Shaping a minibinder for a DUF6985 domain

The starting design is a helical minibinder of 86 residues, set against a DUF6985 domain-containing protein from Eubacteriales.

Target: MENICVDTVFGKMSYKHRWIKEQIITLFEKEWKVTIAAKAYSGKKITEEQRISYSSFMNREKEMQNIIAEELLSYISSEKLCIDNEIKSYEQLAKIVNPKTILFKQDGTTIVLFDSELDQEHGIAVKLFPEVAVGVQDLFL

Starting binder: MTEREQRAEVFREILALMREQYSLEELAPYGRRILRAEQKFESGEGVDDPEAATVEDLRADKEMIREELESGEFSFDDFATSSLFN

Predicted starting complex, target first:
Amino acid sequence: MENICVDTVFGKMSYKHRWIKEQIITLFEKEWKVTIAAKAYSGKKITEEQRISYSSFMNREKEMQNIIAEELLSYISSEKLCIDNEIKSYEQLAKIVNPKTILFKQDGTTIVLFDSELDQEHGIAVKLFPEVAVGVQDLFL
Amino acid sequence: MTEREQRAEVFREILALMREQYSLEELAPYGRRILRAEQKFESGEGVDDPEAATVEDLRADKEMIREELESGEFSFDDFATSSLFN
């Protein structure tokens, strides 16, 4: 059966293979509609670790935006994903990566998932909690 | 059948649904996740975890996936971030 909850931290969520809602976030000085996803099996509640991570992300939103952009710029450069052009700016990032989901695992591990024309097969992900890392999406899922 | 065996059977049924609806090319981006999940369920990893899906949870997920596939509403993004594969 379809499920809805109103979590004290996440607010209203619906269950479709995990707890989800849509949310507007700012990245690369642009607004994006993303899915907020809290991992849980059917019938399981959102965990306190997920609430802590979501609150941390929201309370430190500007810091998180800067970290994400810096990690993506560094990753694109070091992996030589865009050989023809050096990607240096938020404007350039906004054209080539597309944030889709912020995933909160049950232990509070938090990953931002991106589609990108630079790696359509594997995508790109930035883990924010418990520590920052960047790579292909499968590395963190 | 044991809990591990029942969980693994339901997961294989879910994969069968997906393979019936999608080509190998369409599933290829998720191949590593599929293999990892198959390994997890076949080995029994997490079967004693109170936060892990029960057989009933997996059957409910299977029916939700079936309905989404039949209606054309299945999303590979849901696939990538689903509790089923993480």

The binder's R33, on helix 3, forms a salt bridge with the target's D138. On helices 4 and 5, the binder's M64, I65, E68, D78 and T81 gather around the target loop K16, H17 and R18. The binder's tail, including S83 and N86, runs along target K39, A40 and Y41, while its loop from P50 to A53 meets target Y41 and K44.

Every structure here is computed, and every effect on binding is a judgement from a modelled interface, with nothing measured. Each step makes replacements in the binder and is compared with the template, the best design so far.

Should P50→Q bind the target worse than the template?

Prediction: No, about the same. The binder's P50 offers a backbone hydrogen bond to target K44, whereas glutamine finds no lasting partner. Binder R36 meanwhile bonds to the backbone of target D138. The loop contact seems dispensable or compensated, and the template stays.

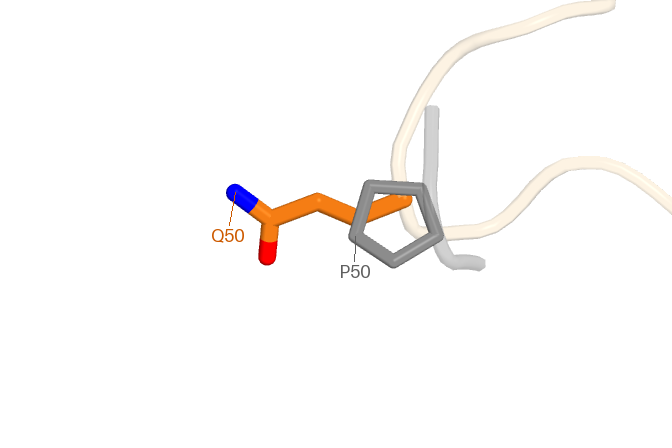
P50→Q, with the old side chain gray and the new one orange; target residues, blue in these close-ups, are too distant to appear. Dashes in these pictures mark polar contacts in a single prediction; the discussion ignores those that don't recur across predictions.

Consider R32→M/D78→Q/S83→T/L84→R. Does it raise, lower or preserve binding?

Prediction: It lowers binding, and the variant is dropped. No reliable pose emerges. In the template, binder R32 and L84 only graze the target, but D78 pairs with target K16 and R18, and S83 hydrogen-bonds to the backbone of target H17 and A40. Removing a charge or crowding the tail could each hurt, though these replacements cannot be separated.

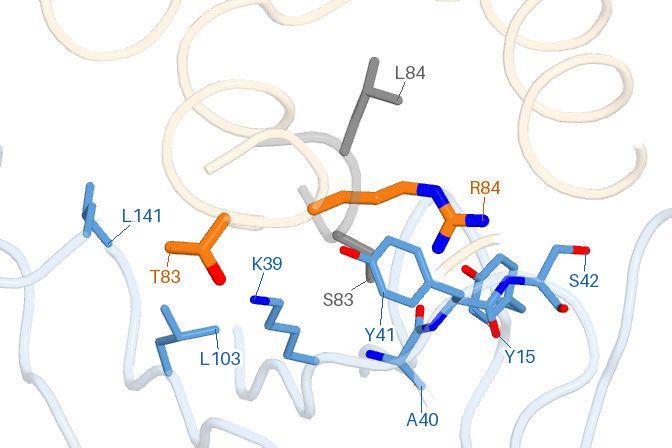
S83→T and L84→R laid onto the template's pose, near target K39, A40 and Y41.

Should R33→L/E68→M count as a gain of binding?

Prediction: No, it loses binding and is set aside. Binder R33 has a salt bridge to target D138, and binder E68 has one to target K16, plus a hydrogen bond to H17. Leucine and methionine cannot reproduce these polar links. The variant's placement is uncertain, so we cannot say which loss matters.

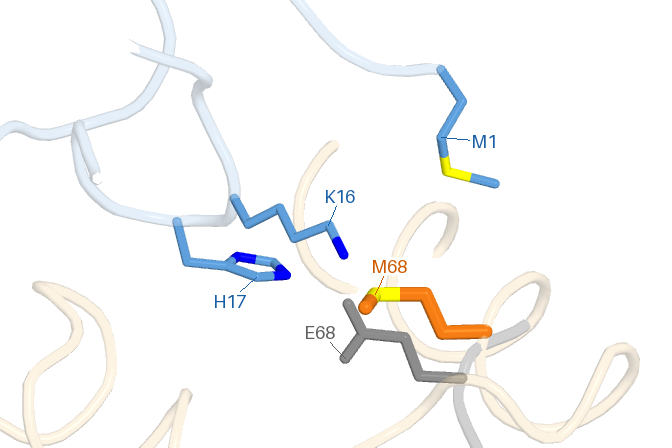
E68→M beside target M1, K16 and H17.

What happens to binding with R33→I?

Prediction: It is roughly unchanged, and the template stands. Isoleucine just brushes target D138, giving up arginine's salt bridge, its hydrogen bond to target Q137 and its packing on L141. Binder R32 now rests on target H122, and binder E73 makes a backbone hydrogen bond to target K16. Arginine is evidently not essential here, which turns suspicion for the previous step toward E68→M.

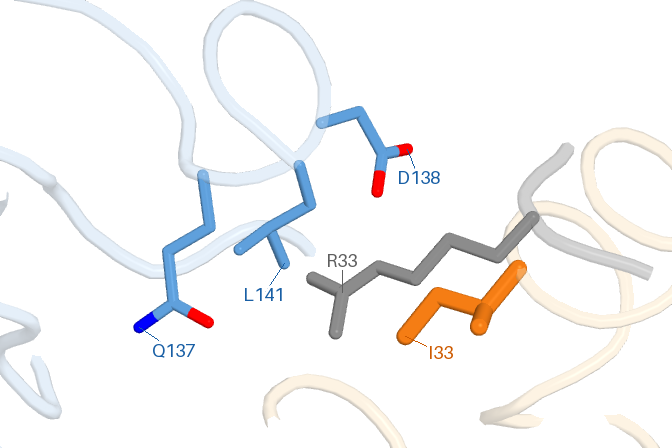
R33→I beside target Q137, D138 and L141.

Does P50→F/E51→D/A52→I/E68→L improve or worsen binding?

Prediction: It worsens binding, and we leave it behind. The model cannot place this variant with confidence. Binder P50 has already proved replaceable by glutamine, and E51 and A52 only skim target Y41 and K44, although added bulk could disturb their loop. Once more, a hydrophobic residue in place of E68 accompanies a loss, suggesting that target K16 and H17 favor a polar partner.

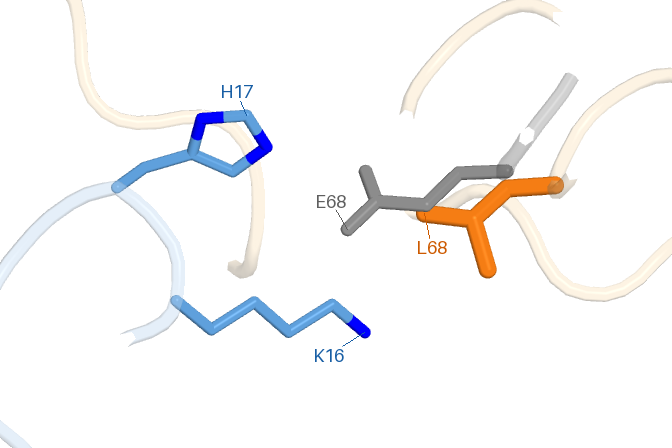
E68→L laid onto the template's pose, beside target K16 and H17.

Does M64→R/A80→I impair binding?

Prediction: No, binding is left about as it was, and the template is unchanged. The binder's methionine lies against target K16 and H17; arginine instead lies against target Y15 and hydrogen-bonds to S42. The alanine's faint contact with target L141 disappears with isoleucine. Old contacts seem to be traded for new ones of similar worth.

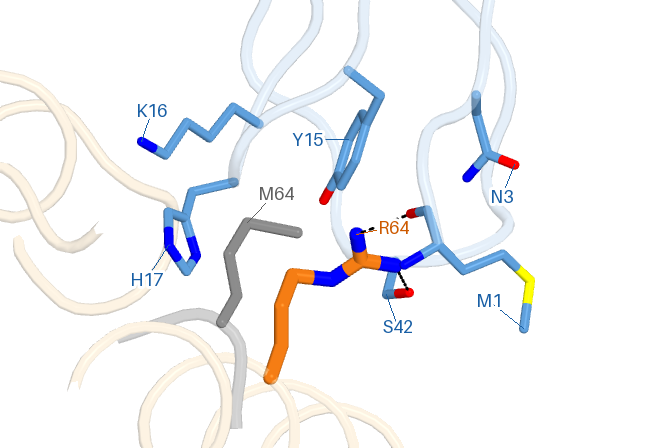
M64→R among target Y15, K16, H17 and S42.

Would we expect N86→Y to bind worse than the template?

Prediction: No, about the same, so asparagine stays. Tyrosine retains the backbone hydrogen bond to target K39 and the packing against K39 and L141. It adds a backbone bond to target Y41 and contact with K105. At the end of a chain, which is often mobile, extra contacts may be worth little.

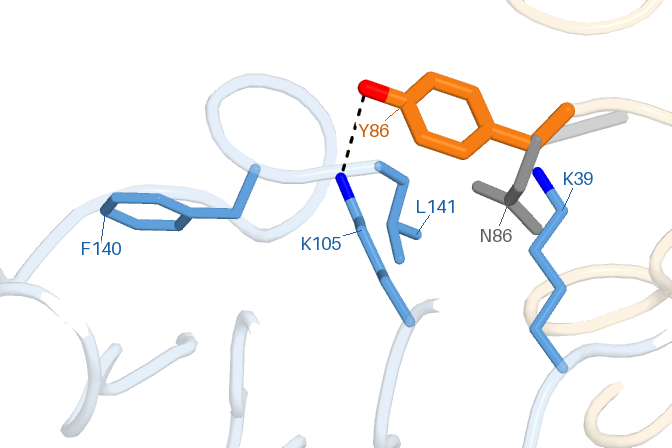
N86→Y beside target K39, K105 and L141.

Take S83→A. Is binding raised, lowered or preserved?

Prediction: It is raised, and this becomes the template. Serine's hydrogen bonds with target H17, A40 and Y41 give way to alanine nestling against K39, A40 and Y41. Binder F79 gains contact with target H17, and binder D78 gains a backbone bond to target R18 while losing its salt bridge with K16. A buried hydroxyl must repay the cost of shedding water, so a plain methyl group may suit this spot better.

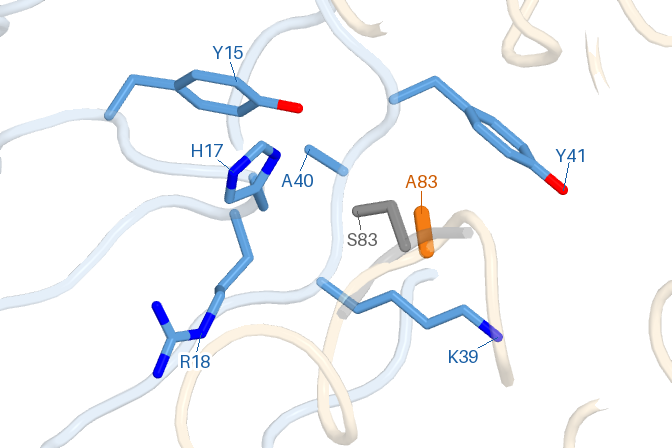
S83→A among target H17, K39, A40 and Y41.

Is R33→L/M64→E a variant that gains binding?

Prediction: No, it is neutral and is not adopted. Leucine keeps arginine's contact with target L141 but loses the salt bridge to D138, which the binder's neighboring R32 takes over. Glutamate rests against target H17, as methionine does. The handover between arginines may explain the tolerance, and the result adds to the case against the earlier E68→M.

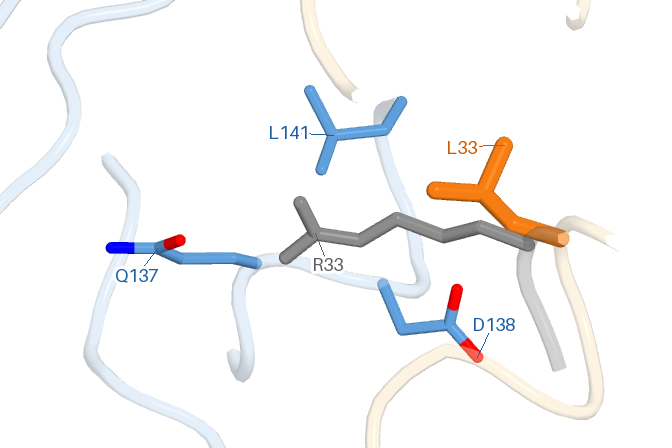
R33→L beside target Q137, D138 and L141.

What becomes of binding if we go with R32→F/E51→L/A52→S/M64→E?

Prediction: It improves, and all four replacements enter the template. F32 lies against target D138, which arginine only grazed. L51 replaces glutamate's glancing contacts with packing on target T47 and a backbone hydrogen bond to Q106. S52 trades alanine's backbone bond to target K44 for contact with Y41, and E64 stays on target H17. Binder D57 also pairs with target K44, and binder A83 makes a backbone bond with H17. Closer seating at several patches may explain the gain, but no replacement can claim it alone.

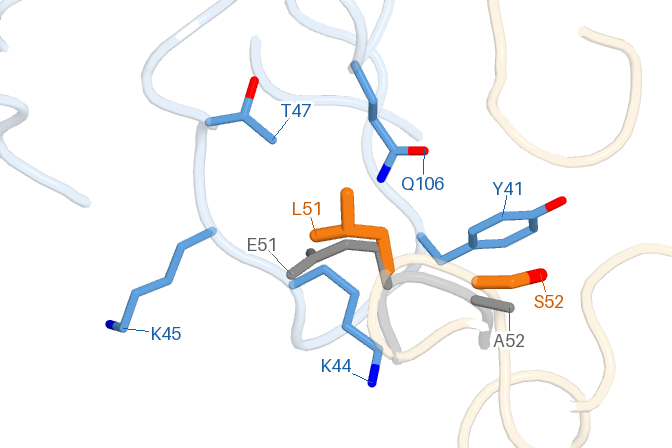
E51→L and A52→S near target Y41, K44, T47 and Q106.

Is binding better or worse with R33→Y/A53→Q/A60→R/E64→M?

Prediction: Worse, so the template holds. Y33 exchanges the salt bridge with target D138 for a hydrogen bond and touches L141. Q53 stays on target Y41, R60 reaches weakly toward target S42 where alanine had no contact, and M64 adds target Y15 to H17. Binder L51, D78 and A83 lose backbone bonds to target Q106, R18 and Y41, respectively. The larger side chains may unsettle the fit, though the cause is not isolated.

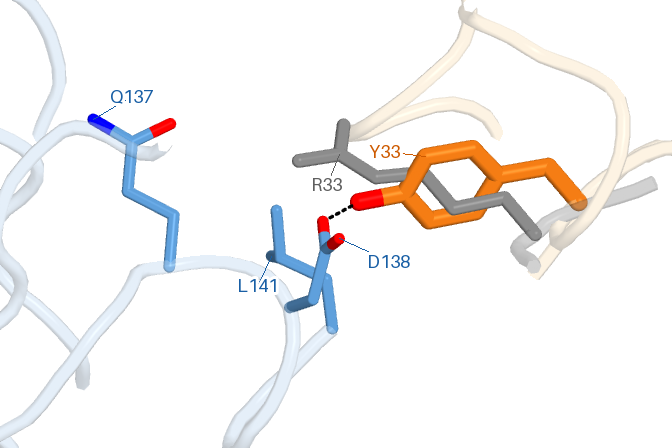
R33→Y beside target Q137, D138 and L141.

Is binding impaired by R33→T?

Prediction: No, it improves, and threonine is carried forward. In place of arginine's salt bridge, T33 hydrogen-bonds to target D138 through both backbone and side chain, and lies against L141. Binder G31 adds a backbone bond to D138, while binder P29 and Y30 settle against target E121 and L141. Some contacts go, including binder D57's salt bridge with target K44.

The first turn of a helix has free backbone NH groups, well suited to an aspartate. Threonine probably lets the start of helix 3 approach D138 while adding a hydroxyl of its own. Isoleucine and leucine lack that hydroxyl, and tyrosine holds it much farther out.

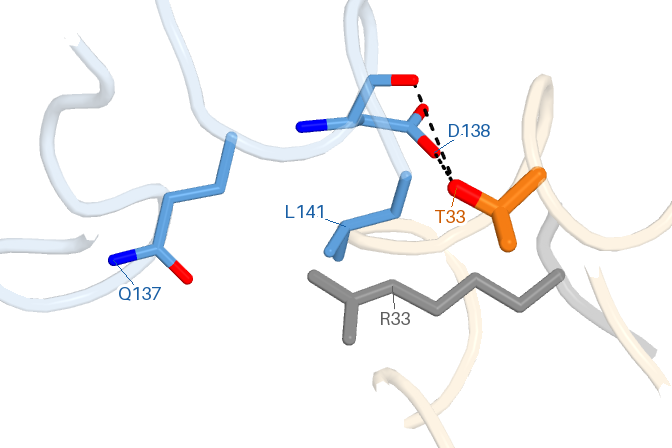
R33→T beside target Q137, D138 and L141.

Should A28→L bind less well than the template?

Prediction: Yes, far worse, and alanine stays. The binder's A28, on helix 2, only brushes target D138, and leucine has no stable target contact. Yet the neighboring P29, Y30 and G31 lose their holds on target E121, L141 and D138, despite new contacts elsewhere. The larger side chain probably displaces the turn into helix 3. A residue can matter greatly while hardly touching the target.

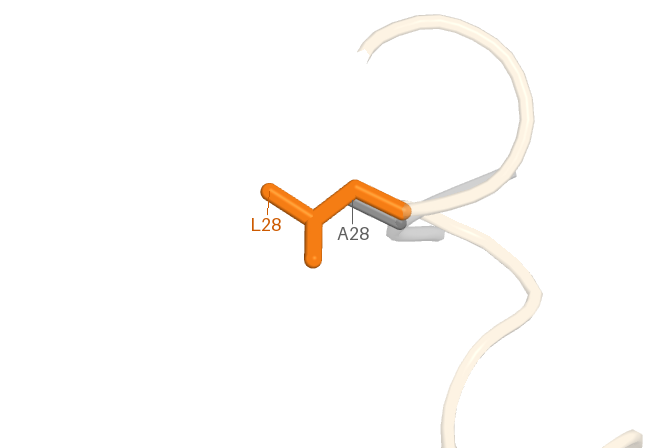
A28→L, with the earlier binder laid onto the new pose and no target residue near enough to draw.

Now consider G31→K/T33→Y/R36→L/D78→Q. Does it raise, lower or preserve binding?

Prediction: It lowers binding sharply and is discarded. There is no dependable pose to inspect. In the template, binder G31 and T33 hydrogen-bond to target D138, binder R36 bonds to the backbone of D138 and L141, and binder D78 pairs with target R18. The replacements plausibly crowd the helix tip and strip away polar partners, but their shares of the loss are unknown.

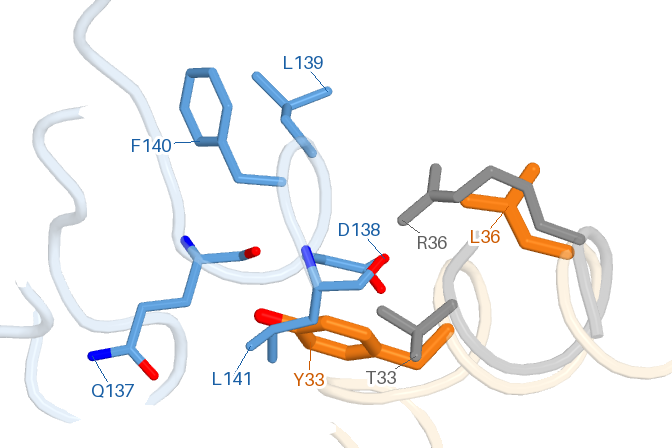
T33→Y and R36→L laid onto the template's pose, near target D138 and L141.

Should we regard E20→A/I65→V as a gain of binding?

Prediction: Yes, it gains binding and becomes the template. Neither glutamate nor alanine at binder position 20 holds a target contact, and valine, like isoleucine, only skims target H17. Binder F79 and L84 gain contact with target H17 and Y41, respectively. A subtle resettling of the binder is possible, but the replaced residues' own contacts do not explain the gain.

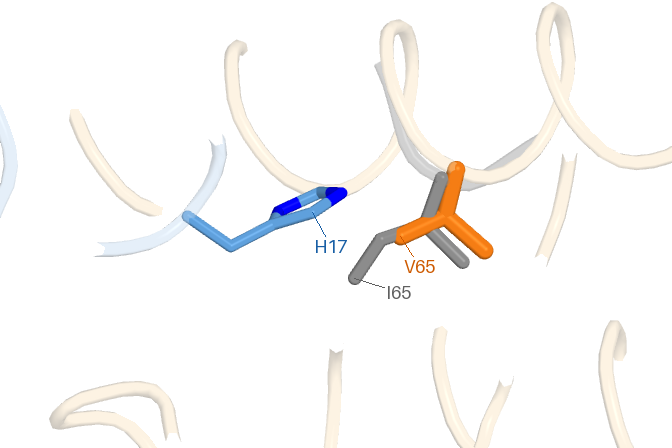
I65→V beside target H17.

What happens to binding with E38→Q/S43→T?

Prediction: It gets much weaker, and the template stays. Neither of these helix 3 positions engages the target steadily, before or after. Binder S52 loses its contact with target Y41, which seems too little for so large a drop. The contacts leave this result unexplained.

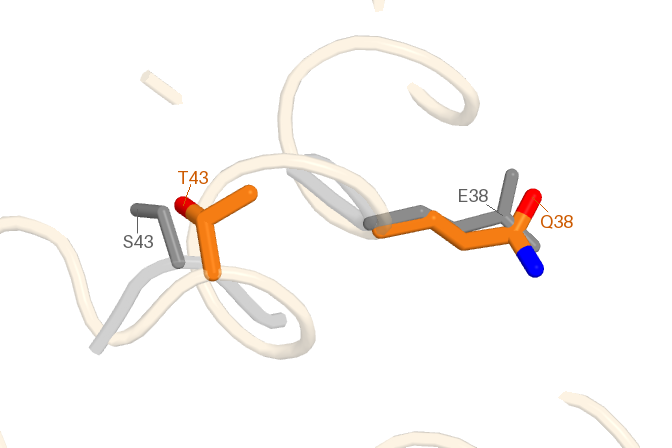
E38→Q and S43→T, with no target residue close enough to show.

Does A53→P/D57→H improve or worsen binding?

Prediction: It worsens binding and is not kept. Proline lies on target Y41 as alanine does, and histidine lightly touches target S42 and K44, where aspartate by now has no regular contact. Binder S52 again loses target Y41. Proline may constrain the loop, or the lost negative charge near K44 may matter.

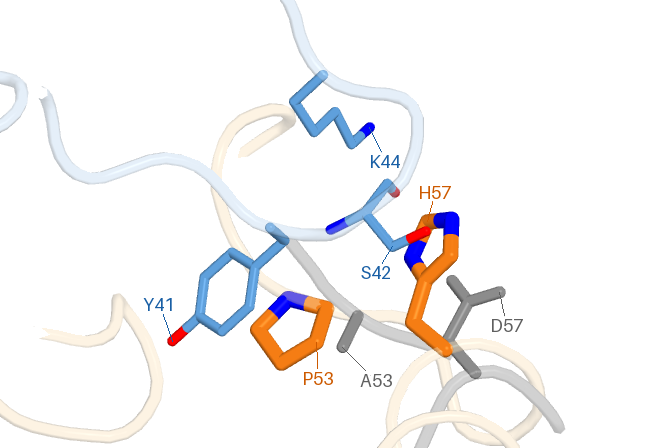
A53→P and D57→H near target Y41, S42 and K44.

The best design overall is therefore the template reached with E20→A/I65→V. Relative to the start it carries E20→A/R32→F/R33→T/E51→L/A52→S/M64→E/I65→V/S83→A. It is predicted to bind far better, and its modelled interface is confident.

Final binder: MTEREQRAEVFREILALMRAQYSLEELAPYGFTILRAEQKFESGEGVDDPLSATVEDLRADKEEVREELESGEFSFDDFATSALFN

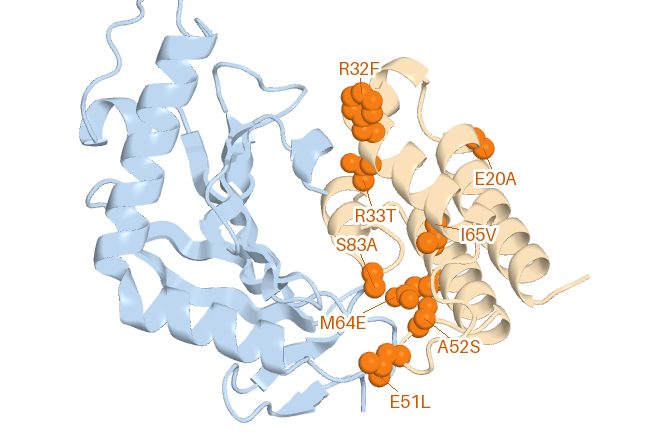
The final complex, with the target pale blue, the binder pale orange and the side chains that differ from the start as orange spheres.

What does this target want from a binder? Around target D138 and L141, the predictions favor a closely seated helix tip, with backbone hydrogen bonds from binder G31, F32 and T33, a short hydroxyl-bearing side chain at 33, and R36 reaching the target backbone. A small residue at binder position 28 appears to protect that arrangement.

At target H17 and R18, they favor keeping the binder's acidic E68 and D78, with T81 hydrogen-bonding and F79 packing nearby, although the acids were only ever replaced in combinations. Along target K39 to Y41, they favor a small nonpolar residue at binder position 83, with the tail bonding through its backbone and binder S52, A53 and L84 against Y41.

The predictions argue against leucine at binder position 28 and, less directly, against bulky residues at 31 and 33, hydrophobic residues at 68 and loss of the charge at 78. They also counsel caution with the binder's E38/S43 and A53/D57 pairs, since even positions with little or no target contact can carry a predicted cost.